Mutations in an antibody Fv against a DUF721 domain-containing protein

The target was a DUF721 domain-containing protein from a Pseudomonadota bacterium, possibly a single domain of it.

Target sequence: MALTSIGSILKKIASERNWEERLRVYSVWDCWDEVVGSVIARQAQPKSFKQGCLWVGVSDPMWMHHLQMSKEIIRDNLNTKLGSLLIKDIRFTLSAPGPHKDVASQENSTGPDRK

Starting Fv, numbered sequentially along each chain: VH: QVQLVQSGAEVKKPGASVKVSCKASGYTFTDESMSWVRQAPGQGLEWMGVILFEGLIQYAQKLQGRVTMTTDTSTSTAYMELRSLRSDDTAVYYCARLSETGFDVWGQGTTVTVSS VL: DIQMTQSPSSLSASVGDRVTITCRASEDIEDYLSWYQQKPGKAPKLLIYAASYLQTGVPSRFSGSGSGTDFTLTISSLQPEDFATYYCQQYDRRTTFGQGTKLEIK

Structure prediction before any mutation:
């Protein structure tokens, strides 16, 4: 205590918990295919996670309505796999369209965080 | 031509169960999902739940525990069973196909009357 | 748990009028909104999806607009066959319908 303030200790604990939470979120990429099944996994993949929201890229607009109707089930199944209620919402975007997408920028440099 | 043909009208007593069928034709049944929507007399539409083509199921929270939705792919038929019926379950029950544009094809409706 | 509130609950209009029906979501639903038409004794019919896209076979006098929480359905020149009740539906999450707007033609 004399060498370290209580404020300093609390900051260290918060930093460690934030790191554990981020690692837990990255497990989403590992279990996504299992949770959604192979058909959906080929058409939709996680892109990023921020502020409780998992952003998922969708390759074909024909899947958007089905995915919207399923997102609460997917969220709940993911949170069960994670062992906590980290995912509060799932949002779908058309980010990997079929034939016309210029995909050079999709090489996952910084967008999807480290794998 | 895509069609959804539902089973006939039912009269039930409180506490009983009802199972409504919805036979699909004119499309690949396993490629699309099926939803159920009901409408009490003089009231608006109430979503009951969906069974997605890969087998995921979501029910309306109000009906959780009383409703079961299933499919039989060999007959291209969807089923909705509602248990522990009450008088306020009196409604027309619709099946509706969930396609890329939404509930684009509807069954003709099945009237379920719950009365003592 | 998104509430969809339609306005007005009913209205009367003449053939040829431009009619606007509104739908308000209790939370931001982006453009995940559909419009349905229901005539007495019939199943609902899909008119508009994704707030503004016209379903195949729906007359071009129907149009939809809006995003976020405020949406409109417009009939540009009302026809006698447009007498019906209109419902909005959100599908951003667990789907819900608006309470309906009854359109009467005078």
């Amino acid at each position: 205590m004399a060498l370290t303030s209580i404020g300093s200790i609390l900051k260290k604990i918060a930093s460690e918990r934030n790191w554990e939470e981020r690692l837990r979120v990255y497990s989403v990429w590992d279990c996504w295919d299992e949770v959604v099944g192979s058909v959906i996994a080929r058409q939709a993949q996680p892109k990023s996670f921020k502020q409780g929201c998992l952003w998922v890229g969708v390759s074909d607009p024909m899947w958007m309505h089905h995915l919207q109707m399923s997102k609460e089930i997917i969220r709940d199944n993911l949170n069960t796999k994670l062992g906590s209620l980290l995912i509060k919402d799932i949002r779908f975007t058309l980010s990997a369209p079929g034939p016309h997408k210029d995909v050079a920028s999709q090489e996952n440099s910084t967008g999807p965080d480290r794998k | 031509q895509v069609q959804l043909v539902q089973s006939g009208a039912e009269v039930k007593k409180p506490g009983a169960s009802v199972k409504v069928s919805c036979k699909a034709s004119g499309y690949t049944f396993t490629d699309e999902s099926m939803s159920w929507v009901r409408q009490a007399p003089g009231q608006g539409l109430e979503w009951m739940g969906v069974i997605l083509f890969e087998g995921l199921i979501q029910y309306a929270q109000k009906l959780q525990g009383r409703v079961t939705m299933t499919t039989d792919t060999s007959t291209s038929t969807a089923y909705m069973e509602l248990r522990s019926l009450r008088s306020d379950d009196t409604a027309v029950y619709y099946c509706a196909r969930l396609s890329e544009t939404g509930f684009d094809v509807w069954g003709q409706g099945t009237t379920v009357t719950v009365s003592s | 748990d998104i509430q969809m509130t339609q306005s007005p609950s009913s209205l009367s209009a003449s053939v040829g009028d431009r009619v606007t029906i509104t739908c308000r979501a209790s939370e931001d639903i982006e453009d995940y909104l559909s419009w349905y038409q229901q005539k007495p004794g019939k199943a609902p019919k899909l008119l508009i999806y994704a707030a503004s896209y016209l379903q195949t076979g729906v007359p071009s006098r129907f149009s939809g607009s809006g995003s976020g929480t405020d949406f409109t359905l417009t009939i540009s020149s009302l026809q006698p066959e447009d007498f019906a009740t209109y419902y909005c539906q959100q599908y951003d999450r667990r789907t819900t319908f608006g309470q309906g707007t009854k359109l009467e033609i005078k």

All structures and binding outcomes here were computed, and none was measured.

The first candidate changed light aspartate 92 to lysine. The aspartate had formed a salt bridge and a backbone hydrogen bond with target Lys71. The predicted effect was negative. No reliable pose emerged, perhaps because the mutation set a positive charge against Lys71.

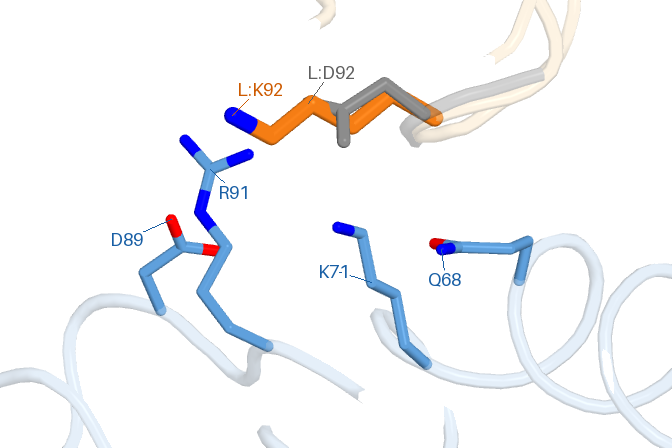
Light aspartate 92 to lysine near target Lys71 and Arg91, with the old side chain gray, the new one orange and target residues blue. In every panel, a dashed line is a polar contact in that particular model; the text goes by what most predictions agree on, which may be fewer bonds.

The next combined heavy valine 50 to methionine, threonine 101 to aspartate and glycine 102 to arginine with light tyrosine 32 to alanine. Val50 had packed against target Met69, Thr101 had grazed His65, and the Gly102 backbone had hydrogen-bonded to it. Tyr32 had lain against target Met64 and Gln68, hydrogen-bonding to the latter. The set was predicted to destabilize the complex. Its placement was uncertain, and the lost aromatic ring was only one possible cause.

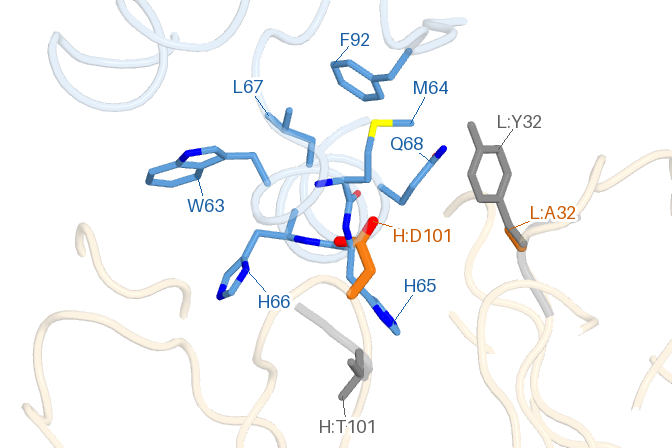
Heavy threonine 101 to aspartate and light tyrosine 32 to alanine, with target Met64, His65 and Gln68.

Heavy serine 33 to alanine removed a hydroxyl that had hydrogen-bonded to target His66. The predicted effect was positive, and this candidate became the parent. Ala33 only brushed His66, but heavy Glu32 took up a hydrogen bond to it, and heavy Glu54 reached target Gly37 and the Ser38 backbone. Heavy Gln58 lost its packing on Ile73, and light Tyr32 its hydrogen bond to Gln68. The smaller side chain may have let the neighboring loops settle more favorably.

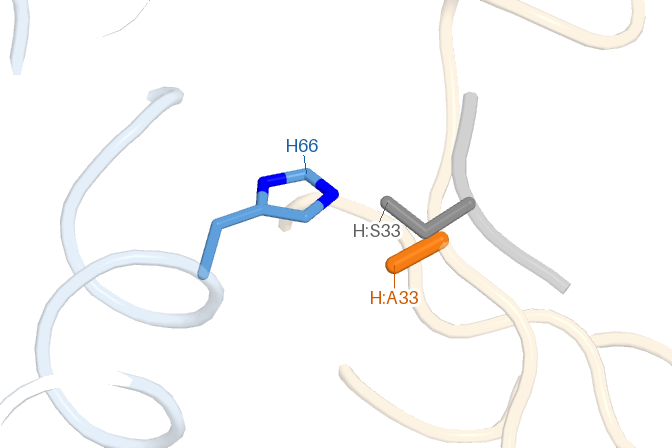
Heavy serine 33 to alanine beside target His66.

Light tyrosine 32 to isoleucine replaced a ring that still rested on target Gln68. This was predicted to destabilize the complex greatly, and the model could not place the Fv with confidence. A branched aliphatic side chain probably could not reproduce the tyrosine's broad, flat contact.

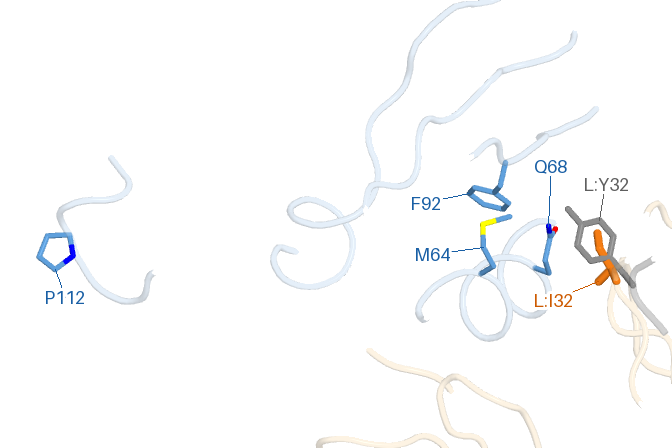
Light tyrosine 32 to isoleucine near target Met64 and Gln68.

Another candidate took heavy leucine 52 to alanine, serine 99 to tyrosine and glycine 102 to aspartate, plus light tyrosine 32 to phenylalanine. Leu52 had packed on target Ser70, Ser99 had skimmed His65 and His66, Gly102 had bonded through its backbone to His65, and Tyr32 had covered Gln68. The predicted effect was strongly negative. With no dependable pose, lost packing could not be distinguished from crowding near the histidines.

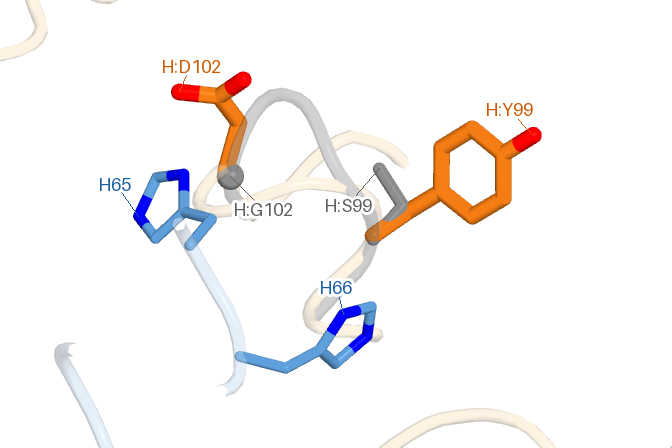
Heavy serine 99 to tyrosine and glycine 102 to aspartate, with target His65 and His66.

Heavy phenylalanine 53 to proline altered a CDR-H2 residue that had packed against target Val39, Trp63 and His66. A large destabilization was predicted, with no trustworthy pose. Losing the ring from this largely hydrophobic patch was a likely cause, and proline may also have distorted the loop.

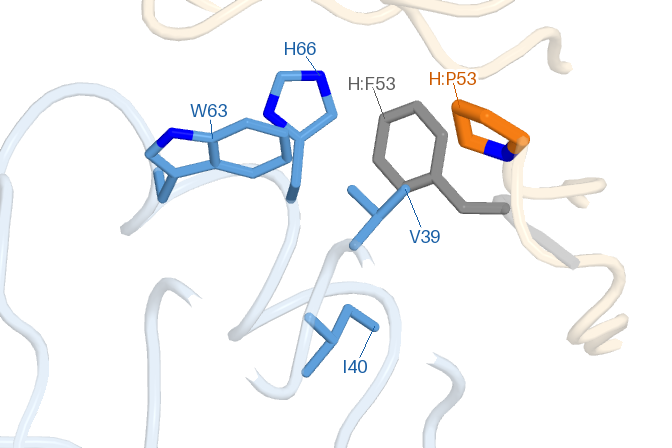
Heavy phenylalanine 53 to proline near target Val39, Trp63 and His66.

In CDR-H3, heavy glutamate 100 to histidine replaced a side chain lying against target Met62. The mutation was predicted to stabilize the complex substantially and was carried forward. His100 kept the Met62 contact and added a backbone hydrogen bond to His65. A mostly neutral ring plausibly suited the methionine better than a carboxylate, which is costly to shield from water.

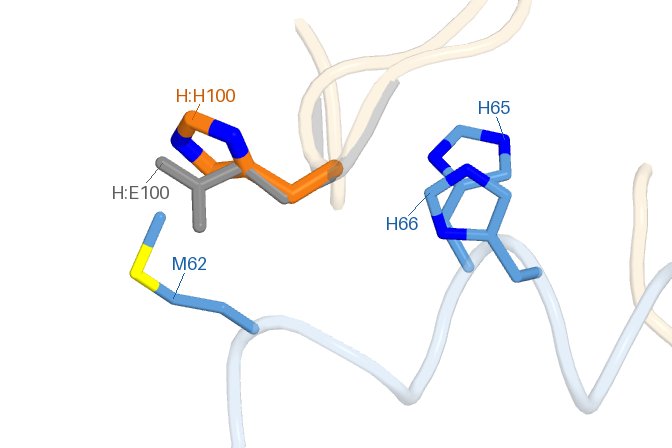
Heavy glutamate 100 to histidine with target Met62 and His65.

Four heavy mutations followed: valine 50 to isoleucine, leucine 56 to alanine, glutamine 58 to asparagine and threonine 101 to histidine. In the parent, Val50 touched target Met69, Leu56 touched Val36, Gln58 packed on Ile73 and bonded to its backbone, and Thr101 grazed His65. Their predicted effect was strongly negative. Ile50 and His101 kept similar contacts, and Asn58 stayed on Ile73 while bonding to Glu72 and the Met69 backbone. Ala56, however, barely reached Ile73, and heavy Glu32 and Glu54 lost the contacts gained earlier. Those losses may have outweighed the new bonds.

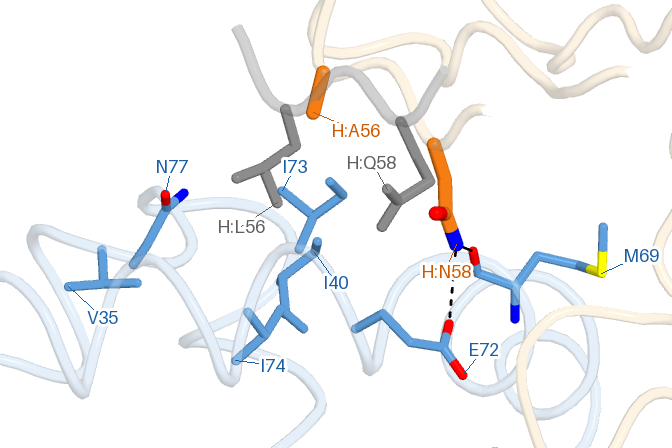
Heavy glutamine 58 to asparagine and leucine 56 to alanine, with target Met69, Glu72 and Ile73.

Heavy leucine 56 to glycine, isoleucine 57 to valine and phenylalanine 103 to proline were tried with light arginine 94 to tyrosine. Leu56 had packed on target Val36 and Phe103 on Met69, Ile57 had brushed Ile73, and Arg94 had paired with Glu72. This candidate was predicted to destabilize the complex severely. Its pose was unresolved, though giving up both hydrophobic bulk and a salt bridge offered a plausible explanation.

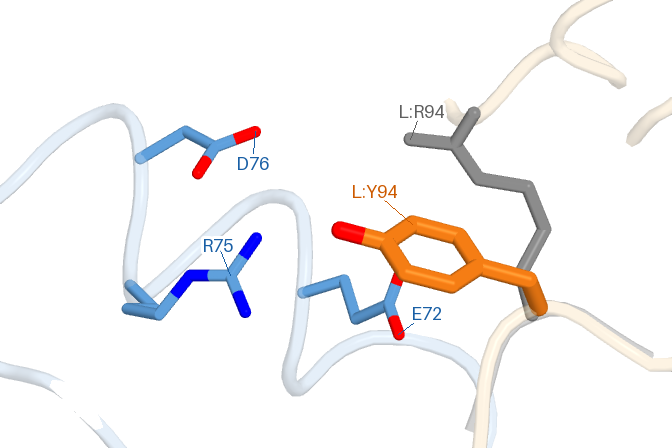
Light arginine 94 to tyrosine near target Glu72.

The next candidate joined heavy leucine 52 to phenylalanine and glycine 102 to tyrosine with light tyrosine 91 to lysine and threonine 95 to alanine. Leu52 had contacted target Met69 and Ser70, Gly102 had bonded to His65, Tyr91 had packed on His65 and Gln68, and Thr95 had met Met69. The predicted effect was negative by a wide margin, and no convincing pose formed. Added bulk and a new charge may have fitted poorly against this helix.

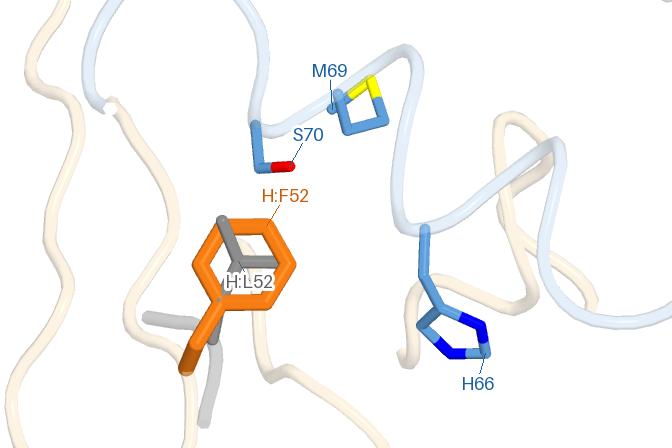
Heavy leucine 52 to phenylalanine near target His66, Met69 and Ser70.

Heavy glutamate 32 to alanine and leucine 98 to valine came with light serine 34 to proline and tyrosine 91 to leucine. Glu32 and the Leu98 backbone had hydrogen-bonded to target His66, and Leu98 had packed on His65, His66 and Met69. Ser34 had grazed His65, while Tyr91 had covered His65 and Gln68. Together they were predicted to be strongly destabilizing. The pose shifted, both hydrogen bonds disappeared, Val98 lost Met69 and Leu91 lost Gln68. Heavy Phe53 also left Trp63 and His66. The shorter side chains probably covered the helix less well.

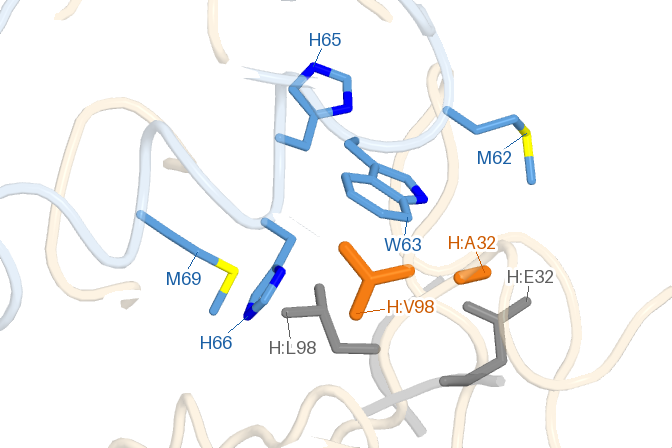
Heavy leucine 98 to valine and glutamate 32 to alanine, with target Met62, His65, His66 and Met69.

A polar set comprised heavy leucine 52 to histidine, serine 99 to asparagine and threonine 101 to asparagine, and light tyrosine 32 to asparagine. Leu52 had sat on target Met69 and Ser70, Ser99 and Thr101 had lightly touched His65, and Tyr32 had rested on Gln68. A large negative effect was predicted. In a shifted pose, His52 packed on Val39, Trp63 and His66, apparently displacing heavy Phe53 from the latter two. Asn32 still met Gln68, and the other asparagines made only glancing contact. The histidine may have been a poor substitute on that patch, but its role was not isolated.

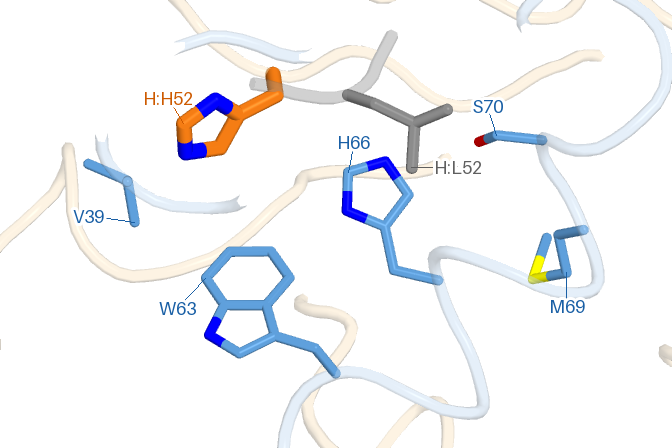
Heavy leucine 52 to histidine with target Val39, Trp63, His66 and Met69.

Heavy leucine 52 to alanine was then tested alone, shortening the side chain that lay on target Met69 and Ser70. It was predicted to destabilize the complex sharply, and no reliable pose remained. A methyl group probably left a gap against the helix. This mutation could by itself have accounted for the result of the earlier combination containing it.

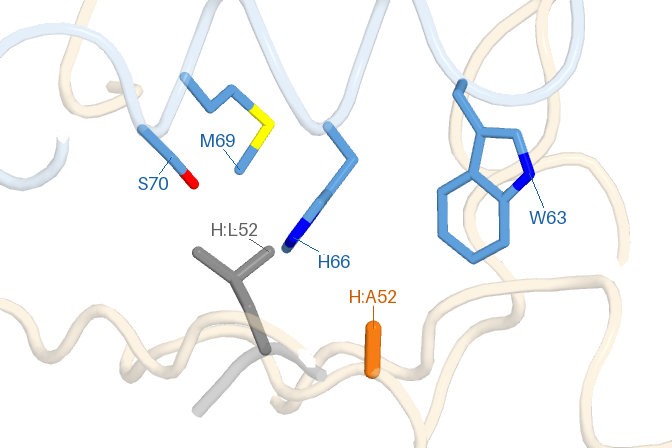
Heavy leucine 52 to alanine near target Met69 and Ser70.

Larger residues came in with heavy alanine 33 to isoleucine, glutamate 54 to tyrosine and leucine 98 to phenylalanine, and light serine 34 to tyrosine. Ala33 had brushed target His66 and Ser34 His65. Glu54 had packed on Gly37 and Val39 and hydrogen-bonded to Ser38 and the Val39 backbone, while Leu98 had lain across His65, His66 and Met69. The predicted effect was heavily negative. The Fv could not be placed confidently, possibly because of crowding around the histidines.

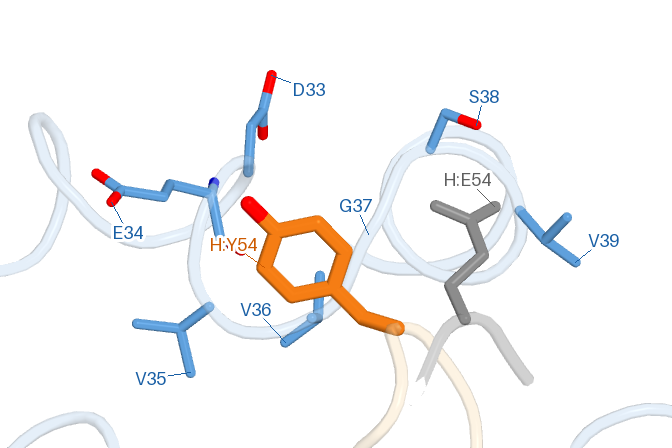
Heavy glutamate 54 to tyrosine near target Gly37, Ser38 and Val39.

Heavy phenylalanine 53 to glycine removed the ring from target Trp63 and His66. The complex was predicted to be far less stable, and its pose was uncertain. Flexible glycine and rigid proline had now fared alike, pointing to the missing ring as the likely common cause.

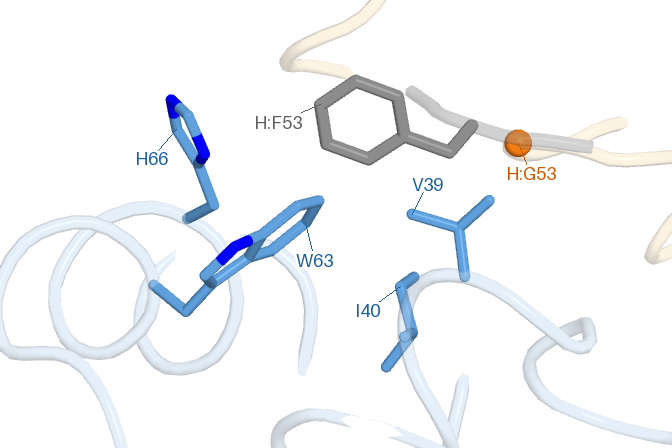
Heavy phenylalanine 53 to glycine near target Trp63 and His66.

Heavy valine 50 to isoleucine, glycine 102 to serine and phenylalanine 103 to threonine were combined with light aspartate 92 to tyrosine. Val50 and Phe103 had packed on target Met69, and Gly102 had bonded to His65. Asp92 had made backbone hydrogen bonds to Gln68 and Lys71 and a salt bridge with Lys71. The predicted effect was positive, making this the new parent. The pose shifted: Ile50 spanned His66 and Met69, Ser102 and Thr103 made no steady contact, and Tyr92 kept only the Gln68 bond. Heavy Leu52 gained target Ile40, Gln58 gained Ser70 and His100 gained Asp60, while heavy Glu32 and Phe53 let go of His66. The new packing may have paid for those losses, although no single mutation could be credited. The Lys71 salt bridge appeared dispensable, so repulsion better explained the earlier lysine at light 92.

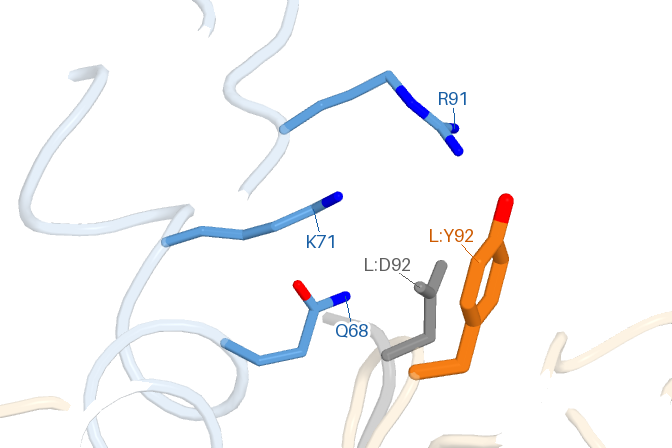
Light aspartate 92 to tyrosine with target Gln68, Lys71 and Arg91.

On that parent, heavy isoleucine 57 to threonine, glutamine 58 to glutamate and histidine 100 to leucine accompanied light tyrosine 92 to lysine. Ile57 had grazed target Ile73, and Gln58 had packed on Ser70 and Ile73 and bonded to the Ile73 backbone. His100 had covered Asp60 and Met62, and the Tyr92 backbone had bonded to Gln68. These mutations were predicted to destabilize the complex greatly, leaving no credible pose. Glutamate near target Glu72 and lysine near Lys71 could both have been repelled.

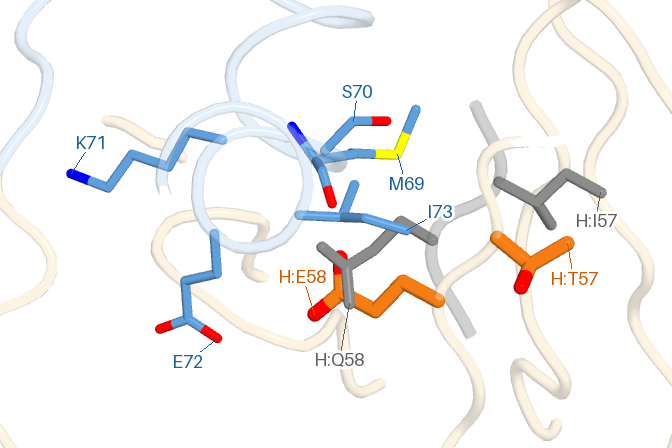
Heavy glutamine 58 to glutamate and isoleucine 57 to threonine, with target Ser70, Glu72 and Ile73.

The best design overall carried heavy Ala33, Ile50, His100, Ser102 and Thr103 with light Tyr92. It had a confidently modelled interface and was predicted to be much more stable in complex than the starting Fv.

Final sequence: VH: QVQLVQSGAEVKKPGASVKVSCKASGYTFTDEAMSWVRQAPGQGLEWMGIILFEGLIQYAQKLQGRVTMTTDTSTSTAYMELRSLRSDDTAVYYCARLSHTSTDVWGQGTTVTVSS VL: DIQMTQSPSSLSASVGDRVTITCRASEDIEDYLSWYQQKPGKAPKLLIYAASYLQTGVPSRFSGSGSGTDFTLTISSLQPEDFATYYCQQYYRRTTFGQGTKLEIK

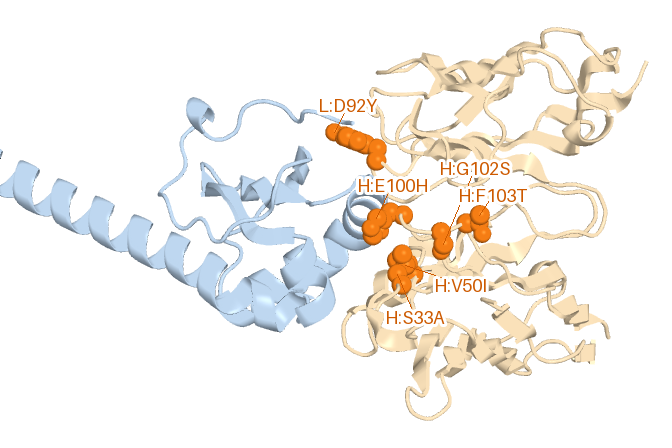
The whole final complex, with the target pale blue, the binder pale orange and side chains that differ from the start as orange spheres.

Overall, the predictions favored close packing along the target helix from Pro61 to Ile74. Single mutations gave the clearest preferences: on the heavy chain, a small alanine at 33 beside target His66, leucine at 52 against Ser70, an aromatic ring at 53 (finally on Val36 and Gly37) and histidine at 100 on Met62, and on the light chain, tyrosine at 32 over Gln68. Less directly supported were heavy Trp47 and Ile50 on Met69, heavy Leu56 and Gln58 on Ile73, heavy Leu98 at Met62 and His66, and light Tyr91 across His65, Gln68 and Met69. Complementary charges completed the final model, with light Arg94 meeting target Glu72, and light Glu30 and Asp31 meeting Arg114. The predictions disfavored stripping the side chains from heavy 52 or 53, placing lysine at light 92 and, more tentatively, adding bulk at heavy 33, 98, 99 or 102 around the target's histidines.